Student: The target is a DSBA oxidoreductase from Streptomyces: MSDSPSAAPVVLDLWCDLECPDCHLALHDVRALRARYGDRLEVRLRHFPLEKHKHAYAAAQAAEEAAVQGQGWPYAEAVLARTDSVARGGEPVLLEVAAELGLDAEEFDTALIDGRHLLIVDADQAEGKAIGVTGTPTYVIGDERLDGGKSQDGLRERIEEIADRLLAERG

The starting design is a 63-residue minibinder: GEDEEEEEFEYLLRYRIEKLEERRAAAPSPEAFEAMLDRFLERMARRNRFGERLKRALEREFR

This is the structural model for those sequences.
Amino acid sequence: MSDSPSAAPVVLDLWCDLECPDCHLALHDVRALRARYGDRLEVRLRHFPLEKHKHAYAAAQAAEEAAVQGQGWPYAEAVLARTDSVARGGEPVLLEVAAELGLDAEEFDTALIDGRHLLIVDADQAEGKAIGVTGTPTYVIGDERLDGGKSQDGLRERIEEIADRLLAERG
Amino acid sequence: GEDEEEEEFEYLLRYRIEKLEERRAAAPSPEAFEAMLDRFLERMARRNRFGERLKRALEREFR
Repeated sequence: MSDSPSAAPVVLDLWCDLECPDCHLALHDVRALRARYGDRLEVRLRHFPLEKHKHAYAAAQAAEEAAVQGQGWPYAEAVLARTDSVARGGEPVLLEVAAELGLDAEEFDTALIDGRHLLIVDADQAEGKAIGVTGTPTYVIGDERLDGGKSQDGLRERIEEIADRLLAERG
Repeated sequence: GEDEEEEEFEYLLRYRIEKLEERRAAAPSPEAFEAMLDRFLERMARRNRFGERLKRALEREFR
């Protein structure tokens, strides 16, 4: 049982649409995985806005701006907690979430207009399509892509099996 | 290269025009839109590598 020096964390990519209610449900597993692995696991938010969700592209850009301001995951979680409101209200709701978190409101509003994060979201969506992502949430860890719809029993356990193997290989 | 930078400029310019048109349509008055546009142009120009060129293009479109 080798205990290697501090190494780069195992990366779990969560391919996510911020208007997707199933992505909100996925946060339960994310919390559990973070609790289990701590700094040995990095959960990355990867953008996969679905065409059917009118405001998903704006929400993805908003999450990137929140990340620049130091609150990316709190912002994404808050938006996911109110997907119906975002679907109905669009950018005003995204700004309300930013205000609730104390973000720089004028800079945030500017970012929703000027497209500073648009190319990042475009690149994420293109990469997701290229690796076979077709819906959200989708988990990618190591060489495995796991569909994370709400009917997938054993999903967290499978992620844990892969993470444990990858961590042992680095040791 | 220079061709990729021009494609990016044109893509983002179209995006910004669309977003600003949405904001104009939603604004409570022409004066409110003009005030928002002034603030937006100043903030955007400071952060964007196309800076003044982009500011002038948007001013031509909306002024």

How does it sit on the target?

Tutor: All structures and outcomes here come from computation, not from experiment. On the binder's helix 1, E8, Y11, L12 and Y15 cover the target's L118 and L119, while K19, L20 and R23 gather around its I113, with K19 and R23 also reaching acidic side chains. From helix 2, F40 lies across the target's T110, I113 and D114, M44 touches its D114, and R43 and R47 face its E106 and E107. Helix 3 makes no steady contact.

Student: In round 1, would the replacements R16I, K19Q and A35R tighten or loosen the grip on the target?

Tutor: Loosen it greatly, by prediction. The binder shifts to a different pose. Its R16 hydrogen bonds to the backbone of target D114, whereas I16 has no steady partner. Q19 touches target L119 in place of K19's salt bridge to target E91, and position 35 stays off the interface. The blame can't be assigned to any one replacement.

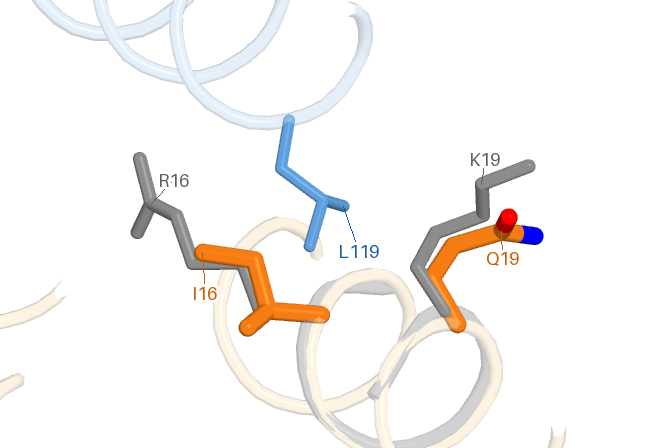
K19Q and R16I near target L119, with the old binder laid onto the new pose, old side chains gray, new ones orange and target residues blue. Each close-up shows one of several predicted models, with close polar atoms joined by dashes; the text goes by what most predictions agree on, which may be fewer bonds.

Student: Could Y15H give the binder a tighter hold?

Tutor: No, a looser hold is predicted. Y15 hydrogen bonds to target Q61 and rests against G115 and L118. Histidine keeps L118 but bonds to the target backbone at L112 and I113 instead, and binder R47 stops leaning on target E107. The smaller ring probably can't span the site as tyrosine does.

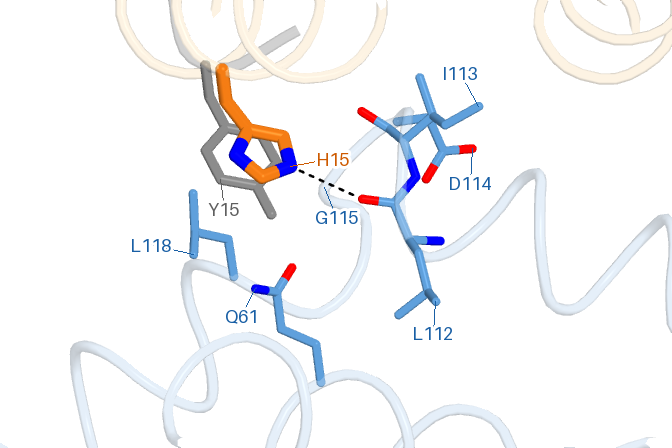
Y15H among target Q61, L112, I113, G115 and L118.

Student: Can you tell me whether binding gets worse or better with Y11E, Y15E and R47K?

Tutor: Much worse, the predictions say. No reliable placement emerges, so there are no new contacts to read. Swapping the rings that cover target L118 for negative charges, on an already acidic surface, is a plausible cause, though R47K's part can't be separated.

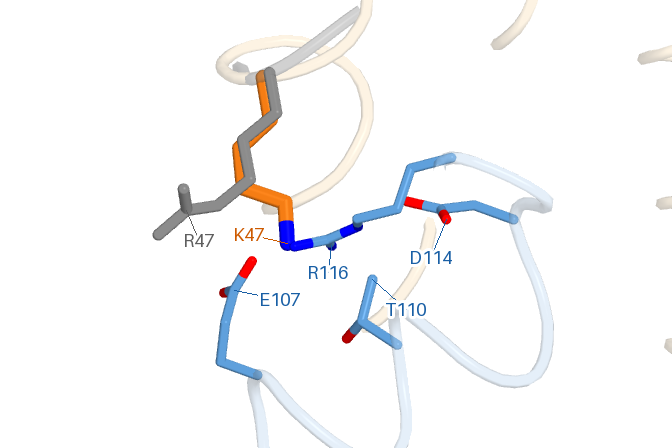
R47K near target E107 and R116, with the variant laid onto the earlier design's pose.

Student: How should M44E rank against the current lead?

Tutor: About level in predicted binding, so the starting design stays. M44 rests against target D114, and glutamate puts a like charge beside it. Binder Y15 gains contact with target I113, while R47 loses its packing against target E107. The position appears tolerant despite the charge mismatch.

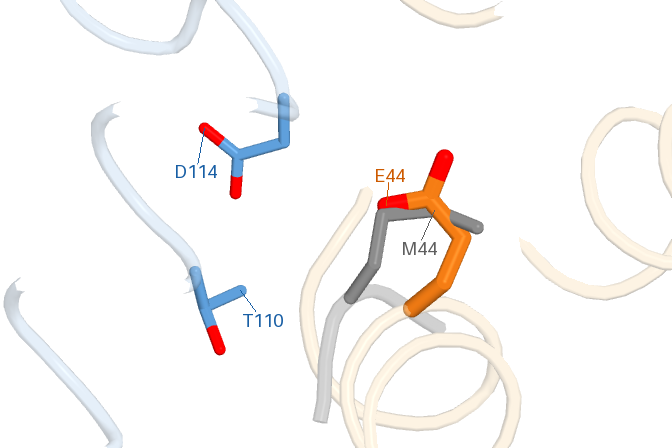
M44E beside target T110 and D114.

Student: Is binding gained or reduced with Y15L, K19R and F40H?

Tutor: Sharply reduced, as modelled. The original residues engage the target's Q61, E91 and I113, among others, but the variant can't be placed with any certainty. Altering an aromatic residue on each contacting helix may remove too much support, although this round isolates none of the replacements.

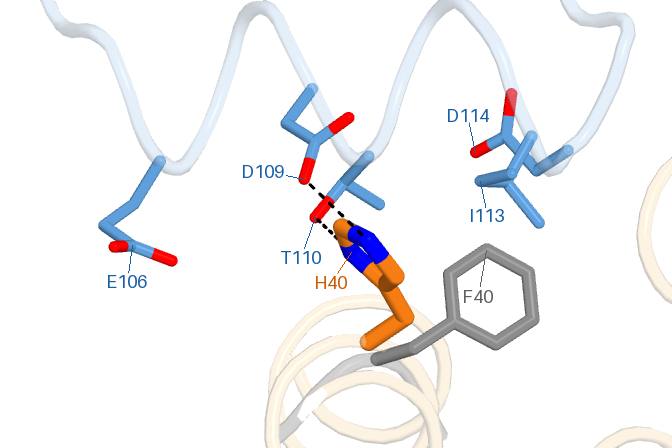
F40H with target T110, I113 and D114.

Student: Hypothetically, would Y11V make this binder worse or better?

Tutor: Worse, by prediction. Y11 lies against target L118 and L119 and hydrogen bonds to D122. Valine only grazes those leucines and has no hydroxyl to offer, which suggests that hydrophobic character without reach is not enough here.

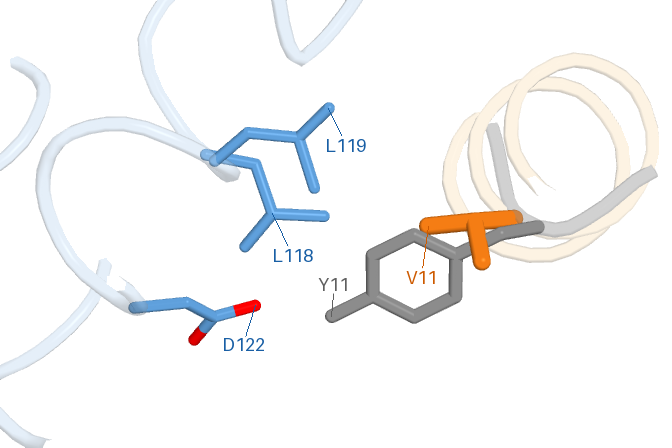
Y11V facing target L118, L119 and D122.

Student: In round 7, would R43L tighten or loosen the grip?

Tutor: Neither, in the model. Leucine gives up the salt bridges to target E106 and E107 and the contact with T110, but still touches E106, as binder R39 now does too. Those bridges seem dispensable, perhaps because water competes well for such charged groups.

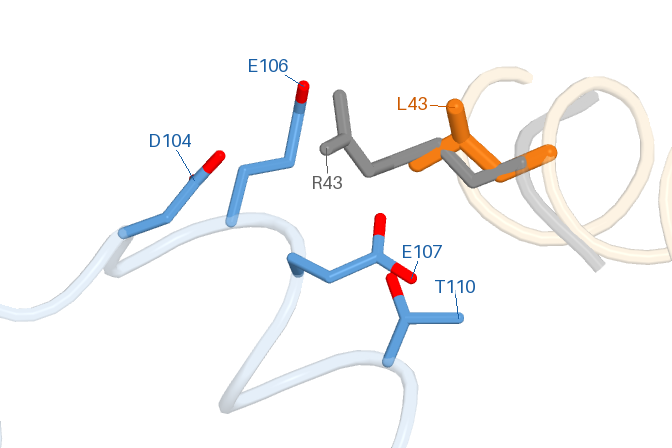
R43L near target D104, E106, E107 and T110.

Student: Could R23H give a tighter hold on the target?

Tutor: No, the computed hold is far looser. R23 forms salt bridges with target E91 and D109 while lying against I113. Histidine keeps the I113 contact and hydrogen bonds to E91, but the bridges are gone. Being shorter and mostly neutral, it is probably a poor match for these acids.

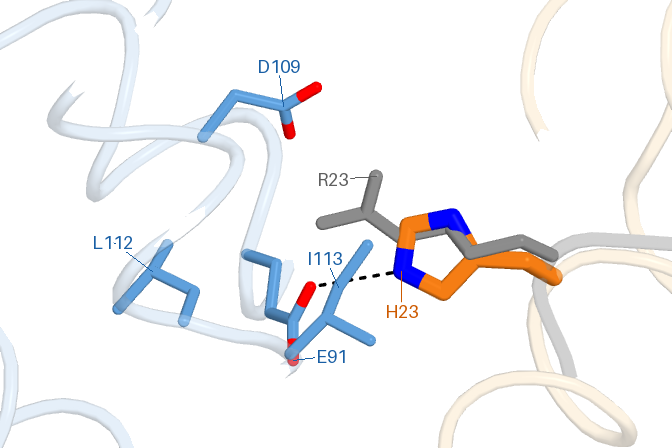
R23H with target E91, D109 and I113.

Student: Does binding get worse or better with R23V?

Tutor: Far worse, again as a prediction. The salt bridges vanish and the binder settles differently, with V23 against target L119. Together, the replacements here suggest that arginine's length and charge help fix the binder's position.

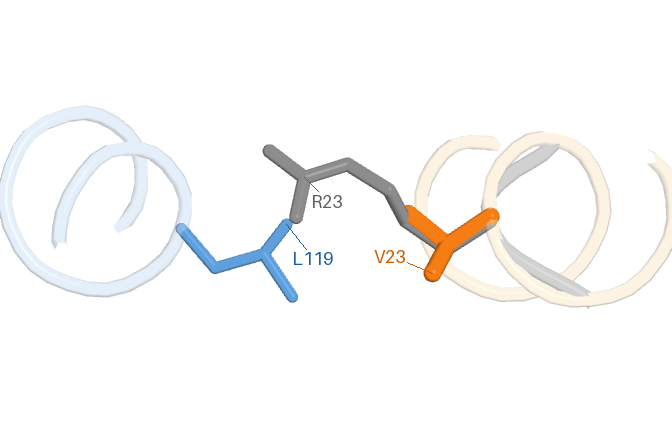
R23V near target L119, with the old binder laid onto the new pose.

Student: Where does L54M rank against the current lead?

Tutor: Above it in predicted binding, so L54M is carried forward. Neither leucine nor methionine at this helix 3 position touches the target consistently, so the contacts don't explain the gain. A change in the binder's own packing is one possibility.

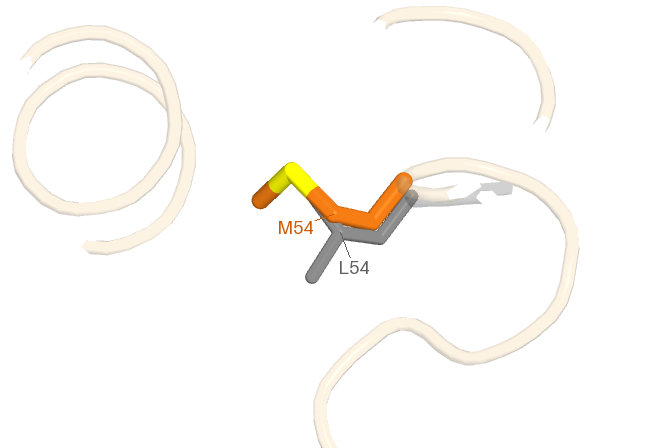
L54M in the binder, with no target residue close enough to draw.

Student: On that design, is binding gained or reduced with E8F, Y15S and F40K?

Tutor: Greatly reduced, in the prediction. The pose changes, and position 8 moves from target L119 to Q125, A126 and K129. S15 keeps none of tyrosine's contacts. K40 leaves target T110 and I113, hydrogen bonding to the backbone of D114 and G115 instead. The new contacts apparently don't repay those lost, but no single replacement can be blamed.

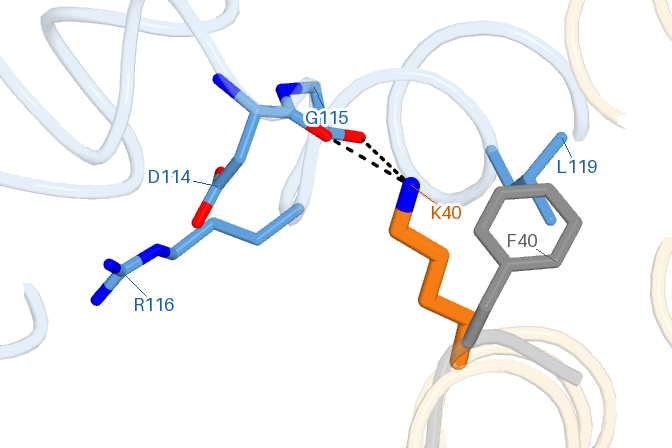
F40K near target D114, G115 and R116, with the old binder laid onto the new pose.

Student: Would F40Y make the binder worse or better at binding?

Tutor: Worse, as computed. Tyrosine keeps the contacts with target T110, I113 and D114 and adds a hydrogen bond to D114, which also gains a salt bridge from binder R16. These contacts don't account for the loss. Stripping water from the hydroxyl might cost more than its bond returns.

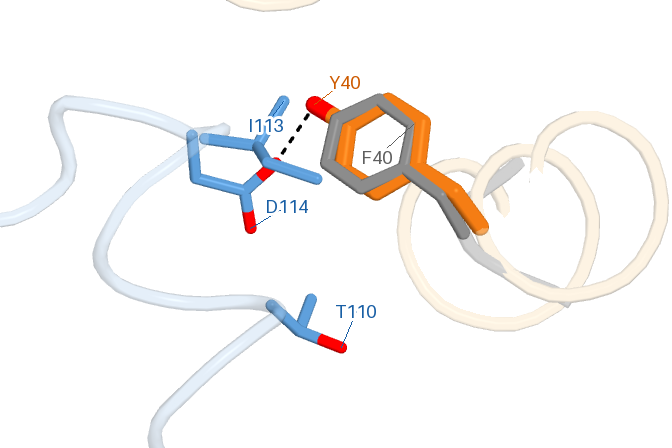
F40Y against target T110, I113 and D114.

Student: In round 13, would A57L tighten or loosen the grip?

Tutor: Tighten it, by prediction, and it joins L54M in the current lead. This helix 3 position has no lasting target contact before or after, though binder L12 now touches target G115. The larger side chain may adjust how the helices sit together, which would be an indirect effect.

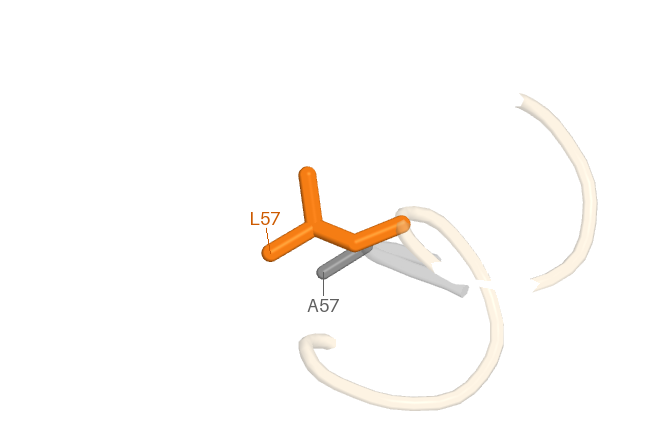
A57L in the binder, with no target residue near enough to show.

Student: Could R16A, F50Q and K55A give the binder a tighter hold?

Tutor: Yes, a tighter hold is predicted, and all three are kept. A16 loses arginine's hydrogen bond to the backbone of target D114 and only brushes I113 and D114. Positions 50 and 55 remain off the interface. Meanwhile, binder L12 picks up contact with target L118, and R43 gains a salt bridge to target D104 and packing against E107. R16's bond seems expendable in this combination, but the credit belongs to the set.

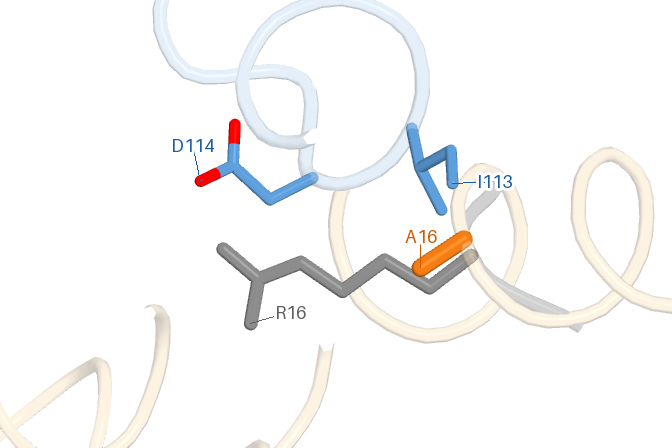
R16A beside target I113 and D114.

Student: Can you tell me whether binding gets worse or better with K19R, M44I and R47K?

Tutor: Most likely neither, going by the model, so the current lead stays. R19 keeps touching target I113 but lacks lysine's bridge to E91. I44 meets target D114 as methionine does, and K47 bridges to target E107 while remaining near the like-charged R116. Binder R39 and R43 lose their bridges to target E106 and D104, respectively. Gains and losses may cancel.

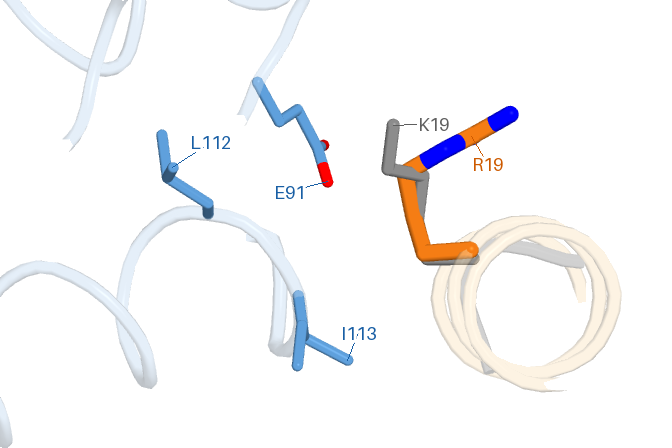
K19R with target E91, L112 and I113.

Student: How should L12H be ranked against the current lead?

Tutor: Level with it in expected binding, so it isn't adopted. L12 sits against target G115 and L118. Histidine still touches G115, hydrogen bonds to its backbone and trades L118 for L119. Binder Y11 also gains a hydrogen bond to the target's Y57, and binder Y15 a contact with target I113. A polar ring seems to fit here without improving on leucine.

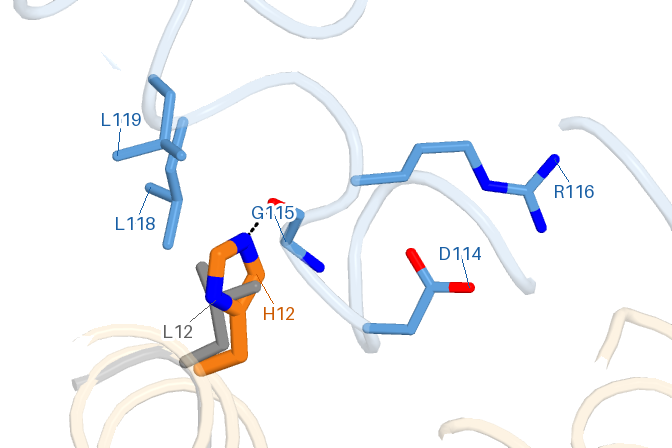
L12H near target G115, L118 and L119.

Student: Which design comes out best overall?

Tutor: The one carrying R16A, F50Q, L54M, K55A and A57L: GEDEEEEEFEYLLRYAIEKLEERRAAAPSPEAFEAMLDRFLERMARRNRQGERMARLLEREFR

It is predicted to bind far better than the start, and its interface is modelled with confidence. All its replacements except R16A lie in helix 3, without steady target contact.

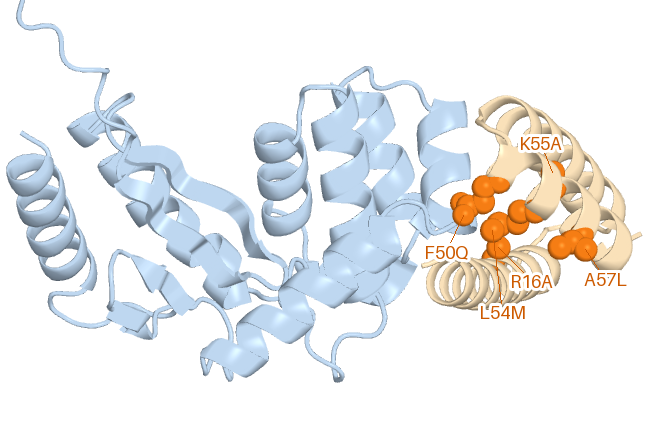
The whole final complex, with the target pale blue, the binder pale orange and side chains that differ from the start as orange spheres.

Student: What does this target want from a binder?

Tutor: The predictions favor aromatic and aliphatic side chains over the target's I113, L118 and L119, with positive charge toward its E91 and D109. On the binder, the clearest preferences are arginine at 23 to bridge those acids, tyrosines at 11 and 15 to cover the leucine patch while bonding to target D122 and Q61, and phenylalanine at 40 across target T110, I113 and D114.

They disfavor short or neutral residues at 23, smaller side chains in place of either tyrosine, and even an added hydroxyl at 40. Binder positions 12, 43 and 44 tolerate the replacements tried. Beyond the main contacts, the predictions favor methionine at 54, leucine at 57, and A16, Q50 and A55 as a group.